Mutational analysis of a nanobody designed against a Pseudomonas phage tail assembly chaperone-like domain

The target, a Pseudomonas protein containing a phage tail assembly chaperone-like domain, was represented by this sequence: MPYVQRTESGRIFGQFANLQPGFAEEWIEEGSPELSPIDPDQLALAERVWRDGELVAVMWLRERHRDQLEIEAPTTLTGEQFKELLVYMQALRDWPQSPDFPASQHRPISPTWLAGQIE

The starting binder was a 117-residue nanobody (VHH): QVQLQESGGGLVQAGGSLRLSCAASGSLSSKTILGWYRQAPGKQRELVAVIYRRVTNYADSVKGRFTISRDNAKNTVYLQMDSLRPEDTAVYYCNAQDFGYGYKNYWGQGTQVTVSS

Predicted structure:
């Protein structure tokens, strides 16, 4: 019946029979799925699904902006917002090649204005 | 904050079907990655299926036989399992990964699936 130590991402990396003041004070029931490690290849698969889902969620913003430019219409996103979008999309495409992949706490960070557009 | 409860497991003959459900007792946003994992006795837990937004992926061993789906209105994720084989016998766990400040990873307690020949 272990007390556990977690990484900043929340992953368990230390288990102890007794409370460890200062670093392992959280008790987890024996048999908890969190005590069974997931194969790193399985984590990478799920992380790629996240990356692909993010790209799908924002692709229409890029296409709309480009269409608006092509017909010389006023754009809905500012030029700065469009640049930030492209930077984020490129970071998403590059995510599986990052040395931090598949650690979810190191995922590319979206522009703050983006959440209001895709939800 | 989120509690996951699996249901729908049981004993089924090879070639049969089961549908697993996982209900969440909290708010699951469209930014939550949902998945099904399984663990057979003496083996590591393995990914079965994962869904985020409308993107899905499956373990090769279940591709074409299993389908993951999500009902956001019911805060529920499903796993439709068709053409079941004895090697699909395992405890099946629901998983929710809520990413954002403080990253949170939730697991259900599991539901047993047993496929007899």
């Amino acid at each position: 019946m272990p007390y556990v130590q977690r990484t900043e991402s929340g992953r368990i990396f230390g288990q102890f029979a007794n409370l460890q003041p200062g670093f392992a004070e959280e008790w987890i029931e024996e048999g908890s799925p969190e005590l069974s490690p997931i194969d790193p290849d399985q984590l990478a698969l799920a992380e790629r699904v996240w990356r692909d889902g993010e790209l799908v969620a924002v692709m229409w913003l890029r296409e709309r902006h480009r269409d608006q430019l092509e017909i010389e219409a006023p754009t809905t996103l500012t030029g700065e917002q469009f640049k930030e979008l492209l930077v984020y999309m490129q970071a998403l495409r590059d995510w599986p090649q990052s040395p931090d992949f598949p650690a979810s706490q190191h995922r590319p960070i979206s522009p703050t204005w983006l959440a209001g557009q895709i939800e | 904050q989120v509690q996951l409860q699996e249901s729908g497991g049981g004993l089924v003959q090879a070639g049969g079907s089961l549908r697993l459900s996982c209900a969440a007792s909290g708010s699951l946003s469209s930014k939550t990655i949902l998945g099904w994992y399984r663990q057979a006795p003496g083996k590591q837990r393995e990914l079965v299926a994962v869904i985020y937004r409308r993107v899905t992926n499956y373990a090769d061993s279940v591709k074409g036989r299993f389908t993951i789906s999500r009902d956001n209105a019911k805060n529920t994720v499903y796993l439709q399992m068709d053409s079941l084989r004895p090697e699909d016998t395992a405890v099946y766990y629901c998983n929710a990964q809520d990413f954002g400040y403080g990253y949170k990873n939730y697991w259900g307690q599991g539901t047993q699936v047993t496929v007899s020949s």

The site comprised a largely helical stretch of the target from P33 to A57, together with nearby residues such as loop residue R107. The nanobody met it with its framework and its three complementarity-determining regions (CDRs). Numbering ran sequentially along each chain, without an antibody scheme. All structures and binding effects were inferred by computation rather than observed. Each mutant was made from, and compared with, the best design so far, termed the incumbent.

The first mutation was Y to V at position 52 in CDR2, where the tyrosine lay against target V49, W50, G53 and E54 and hydrogen-bonded to E54. With this change, binding was predicted to go down. The mutant could not be placed reliably, probably because valine offered neither the broad ring nor the hydroxyl.

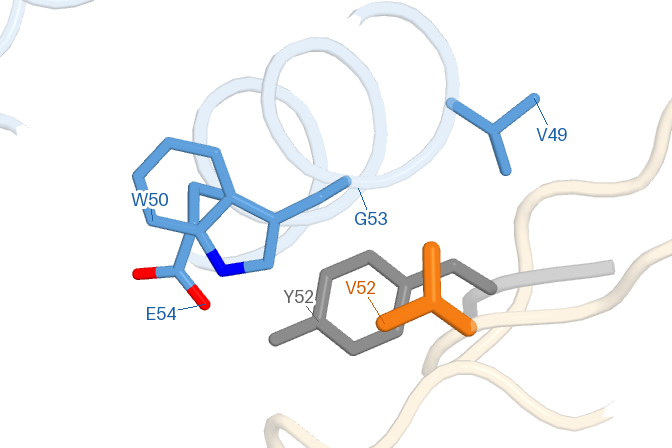
Y to V at position 52 beside target V49, W50, G53 and E54, with the old side chain gray, the new one orange and target residues blue. These views use one predicted model apiece and draw its polar contacts as dashes; a bond that most other predictions lack is treated as absent in the text.

S to D at position 30 altered a CDR1 residue with no consistent target contact. The mutant showed predicted affinity parity with the incumbent. The aspartate only grazed target E119, apparently too lightly for their like charges to matter.

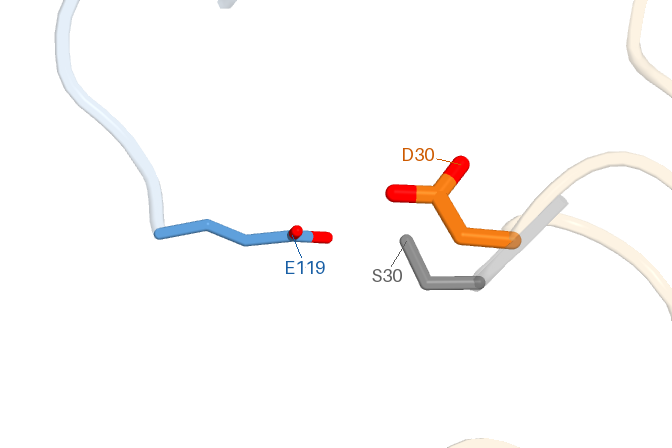
S to D at position 30, with target E119.

S to Y at position 30 put an aromatic ring in place of the same unengaged serine. When assessed, the modelled binder performed like the incumbent. The tyrosine reached target A115 and E119, but contact at this periphery seemed to be worth little.

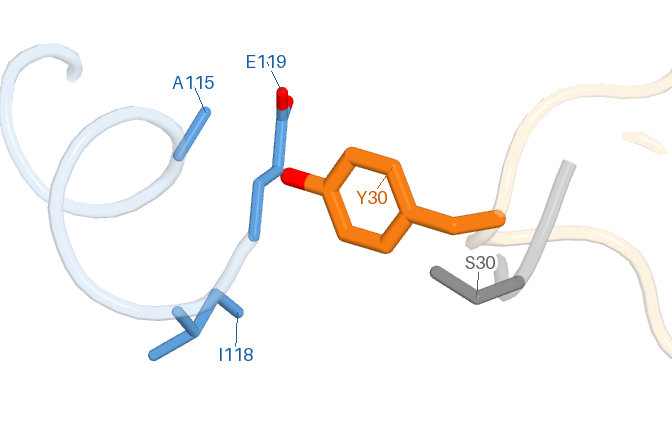
S to Y at position 30, with target A115, I118 and E119.

Y to D at position 52 again replaced the ring that covered target V49, W50, G53 and E54. Predicted target engagement was reduced relative to the incumbent. No dependable pose emerged. Aspartate presumably covered too little surface, and it would have put a negative charge near E54.

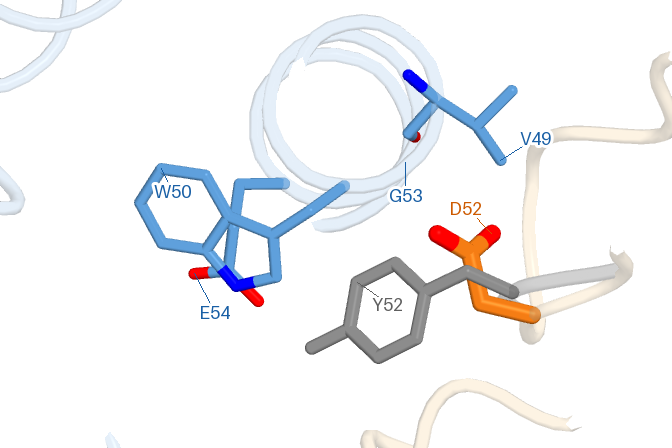
Y to D at position 52, overlaid on the earlier pose, with target V49, W50, G53 and E54.

G to T at position 100 changed a CDR3 residue that had no stable contact with the target. In silico, affinity improved over the incumbent, and the mutation was carried forward. The threonine made no stable contact either, so direct contacts did not explain the gain. A β-branched residue may have restrained the flexible loop.

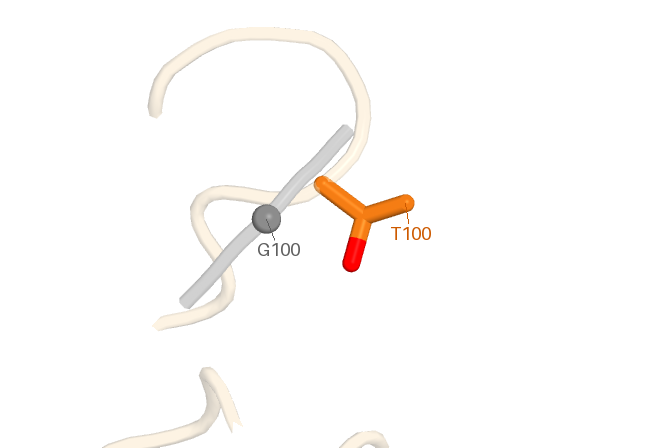
G to T at position 100, with no target residue close enough to draw.

F to Y at position 99 added a hydroxyl to a CDR3 ring that now rested on target S104 and R107. Binding was expected to stay flat. The tyrosine kept both contacts, and its hydroxyl appeared to find no useful partner.

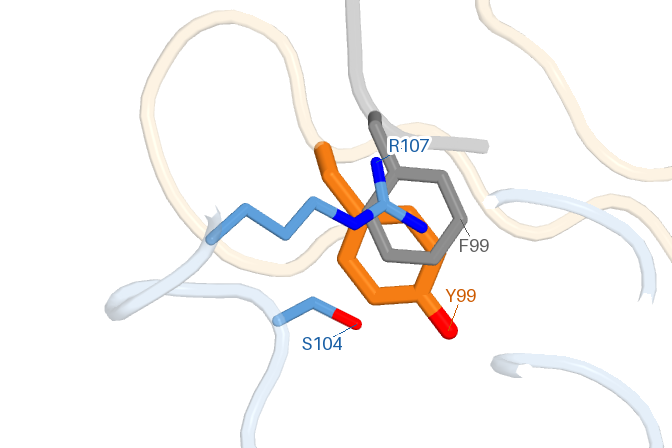
F to Y at position 99, with target S104 and R107.

Y to K at position 52 substituted a positive charge for the tyrosine that lay across target V49, W50 and G53 and bonded to E54. The result was a large predicted affinity loss, and the mutant's placement was uncertain. Although lysine could in principle pair with E54, charge complementarity did not appear to replace the fit of the ring.

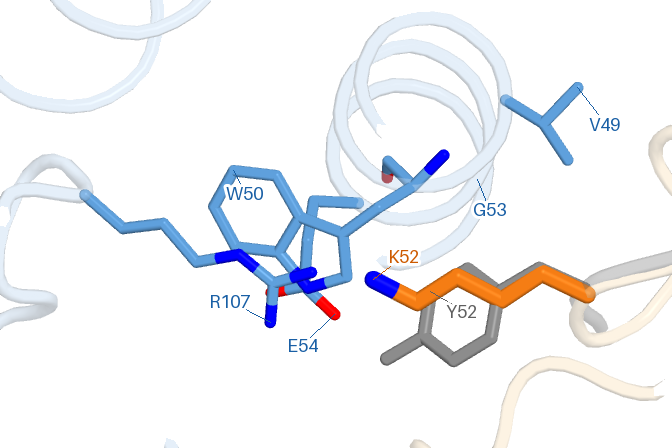
Y to K at position 52, overlaid on the earlier pose, with target V49, W50, G53, E54 and R107.

N to G at position 57 removed a CDR2 side chain that leaned on target L45. On assessment, the modelled binder far outperformed the incumbent and replaced it. The glycine only brushed target L45 and V49, the pose shifted, and binder W107 lost contact with target I38. The benefit therefore seemed to lie in better seating, either because a side chain had been in the way or because glycine allowed a backbone conformation difficult for other residues.

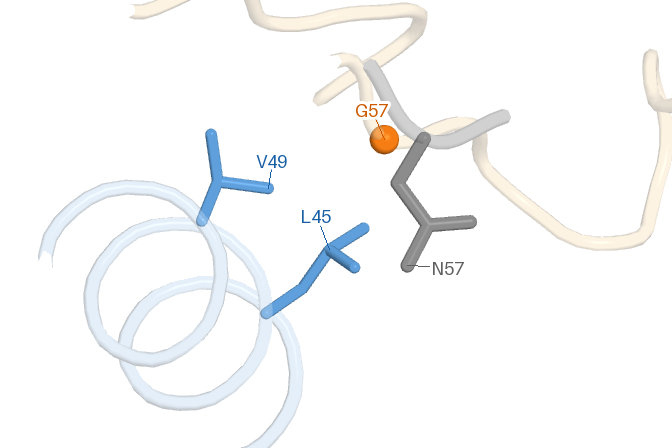
N to G at position 57, with target L45 and V49.

Y to L at position 103 concerned a CDR3 residue that had touched target S9 in the starting design but had no persistent contact in the incumbent. Predicted engagement was comparable to the incumbent's. The leucine also stayed clear of the target, which probably explained the indifference.

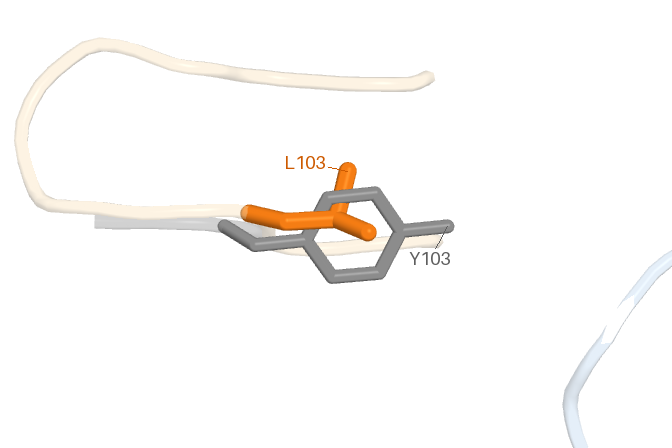
Y to L at position 103, with the old binder overlaid on the new pose and no target residue close enough to draw.

G to S at position 57 placed a small side chain where glycine skimmed target L45 and V49. Computed affinity declined sharply relative to the incumbent. Serine made the same faint contacts, but the pose moved. Taken with the asparagine result, this suggested that the position favored having no side chain at all.

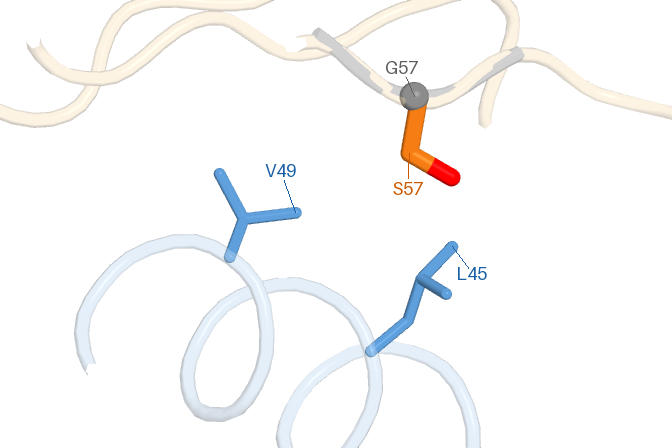
G to S at position 57, with the old binder overlaid on the new pose, beside target L45 and V49.

F to Y at position 99 was then made in the background carrying G57, where the phenylalanine still rested on target S104 and R107. Binding was again predicted to stay flat. Both contacts persisted, and the two rings seemed interchangeable.

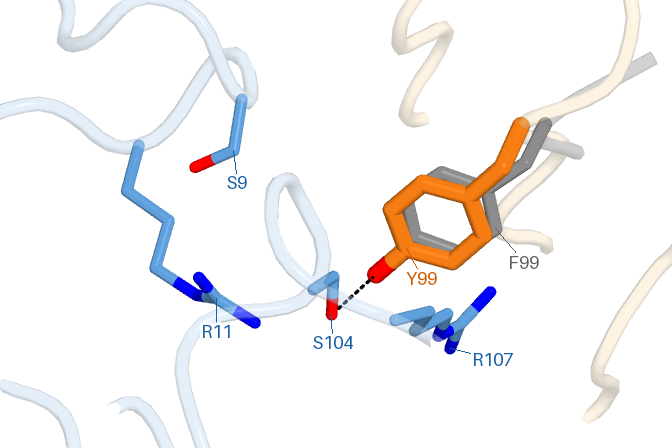
F to Y at position 99, with target S9, R11, S104 and R107.

G to L at position 102 added bulk at a CDR3 position with no regular target contact. This mutant gave predicted affinity parity. The leucine met target N18, binder Y37 and V50 picked up target I38 and A46 respectively, and binder Q44 hydrogen-bonded to the backbone of target P37. The contacts did not explain why these additions brought no advantage.

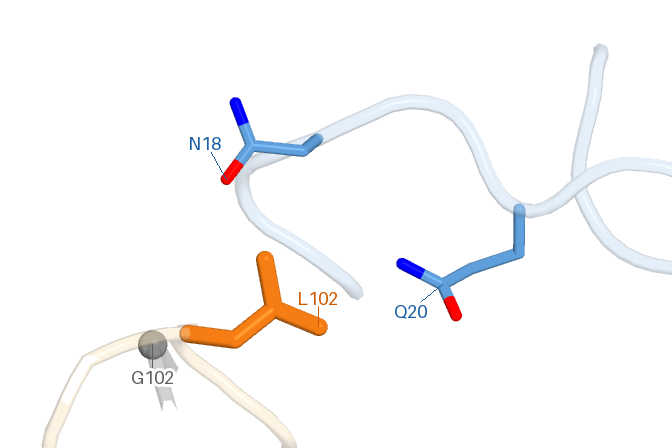
G to L at position 102, with the old binder overlaid on the new pose, beside target N18 and Q20.

V to N at position 50 exchanged a CDR2 residue that sat against target V49. When assessed, the modelled binder fell far below the incumbent. The asparagine still touched V49, while binder V55 gained target V56 and binder R53 lost target G53. The likely cost was holding a polar amide against a hydrophobic surface that could not satisfy its hydrogen bonds.

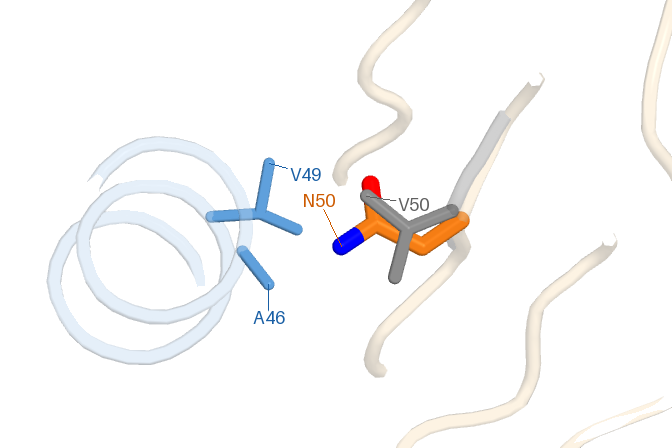
V to N at position 50, with target A46 and V49.

V to M at position 55 lengthened a CDR2 side chain that contacted target V49, D52 and G53. Predicted engagement was reduced relative to the incumbent. The methionine retained D52 and G53 but lost V49, and the pose changed, suggesting that the compact, branched valine fitted this part of the helix better.

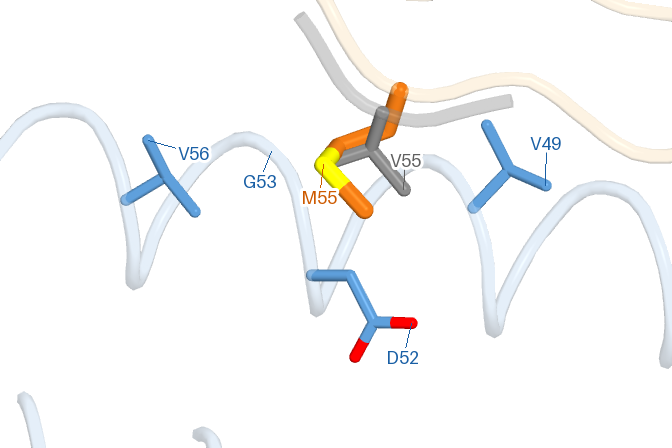
V to M at position 55, with target V49, D52, G53 and V56.

R to Q at position 53 neutralized a CDR2 residue that lay on target G53 and A57 and formed a salt bridge with E54. In silico, affinity was on par with the incumbent. Glutamine preserved the packing on G53 and A57, and in a shifted pose binder K31 took over the salt bridge, which may have compensated for the missing arginine.

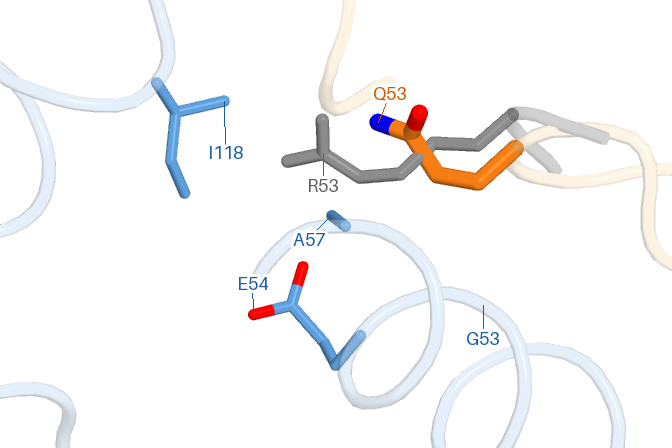
R to Q at position 53, with target G53, E54, A57 and I118.

F to G at position 99 deleted the ring that rested on target S104 and R107. Binding was predicted to remain level. The glycine scarcely reached R107, but the binder repositioned, its Q97 hydrogen-bonding to target R107 and its W107 meeting target E34. Either the ring had contributed little or these contacts offset its loss.

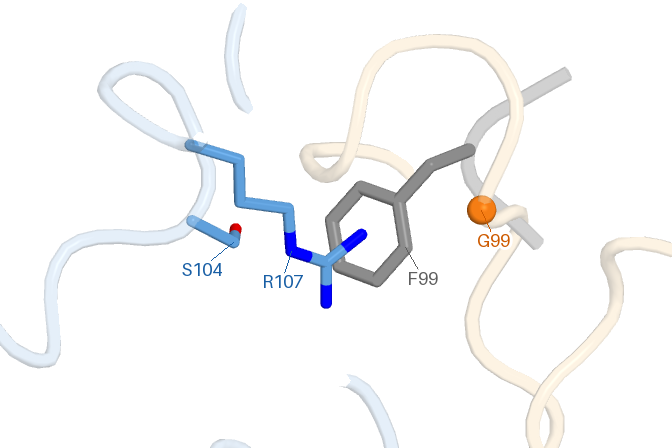
F to G at position 99, with target S104 and R107.

I to M at position 33 changed a CDR1 residue whose only partner was target W50. The mutant showed a predicted affinity gain and became the incumbent. Methionine kept W50 and extended to target A46 and V49, while binder R45 gained contact with target I38. Its longer, flexible side chain probably covered the hydrophobic face of the helix more fully.

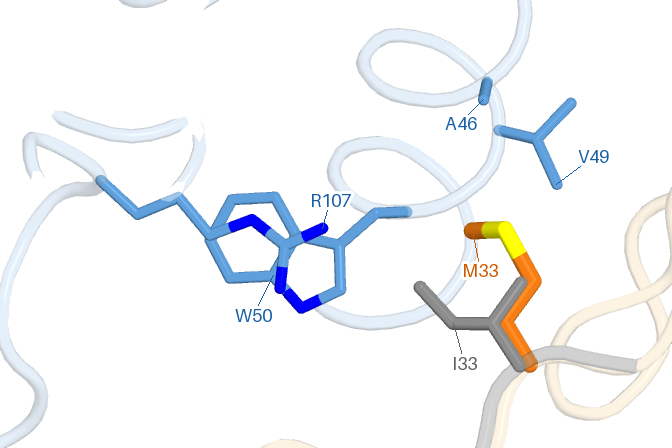
I to M at position 33, with target A46, V49, W50 and R107.

K to R at position 31 altered a CDR1 residue that had no lasting target contact in the incumbent. On assessment, the modelled binder performed like the incumbent. The arginine formed a salt bridge with target E54 and a hydrogen bond to target S110, and binder Y103 and Q109 reached target S104 and R11 respectively. The new polar bonds may merely have repaid the cost of displacing water.

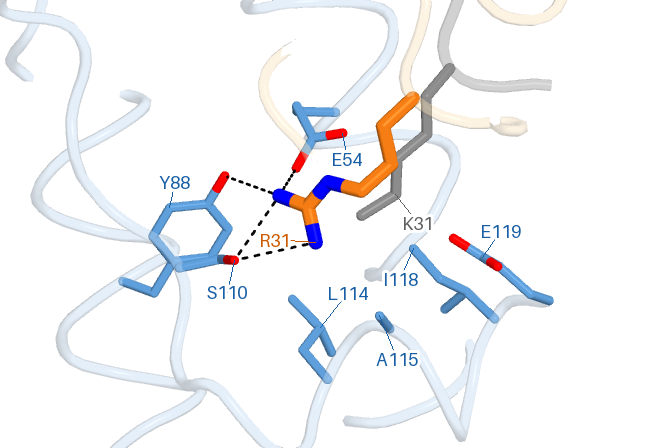
K to R at position 31, with target E54, Y88, S110, L114, A115, I118 and E119.

Y to E at position 52 replaced the tyrosine, which at this stage contacted target W50, G53 and E54 and retained its hydrogen bond to E54. Predicted engagement was reduced relative to the incumbent. The glutamate touched target V49, W50 and G53 but brought a like charge close to E54. The pose shifted, giving CDR3 new contacts with target Q105, R107 and I109, while binder R45, R53 and F99 lost target I38, G53 and S104 respectively. Repulsion probably contributed, but the loss of the tyrosine itself was common to all four substitutions here.

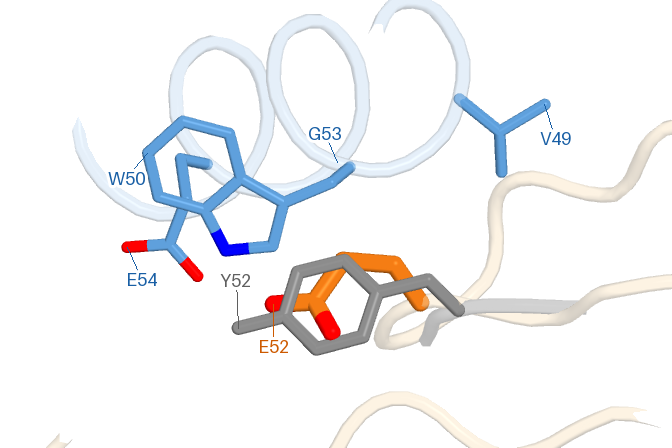
Y to E at position 52, with target V49, W50, G53 and E54.

The best design overall combined G to T at position 100, N to G at position 57 and I to M at position 33. It was predicted to bind far better than the starting nanobody, with a confidently modelled interface.

Its sequence was: QVQLQESGGGLVQAGGSLRLSCAASGSLSSKTMLGWYRQAPGKQRELVAVIYRRVTGYADSVKGRFTISRDNAKNTVYLQMDSLRPEDTAVYYCNAQDFTYGYKNYWGQGTQVTVSS

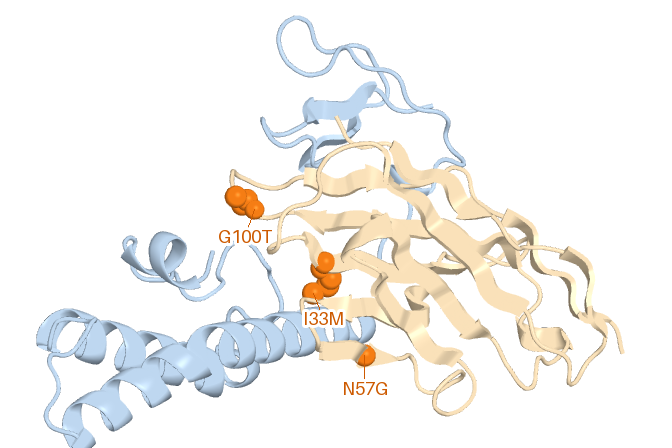
The final complex, with the target pale blue, the binder pale orange and side chains that differ from the start as orange spheres.

Overall, the predictions favored a binder fitted closely to the target helix from L45 to E54. Around target V49, they preferred nonpolar residues of the right shape: methionine at binder position 33 and valine at 50 and 55. They favored tyrosine at 52, covering target W50 and G53 and bonding to E54, and glycine at 57, beside target L45. Threonine at 100 was preferred to glycine, apparently for an indirect reason. Binder framework residues R45, L47 and Y93 supplied further contacts around target P33 to L45, although their importance was not tested.

Binder positions 30, 31, 53, 99, 102 and 103 tolerated the substitutions tried, and the extra contacts some of these made brought no predicted benefit. The predictions argued against a polar amide at 50, a longer side chain at 55, even a small side chain at 57, and replacement of the tyrosine at 52 by either an aliphatic or a charged residue.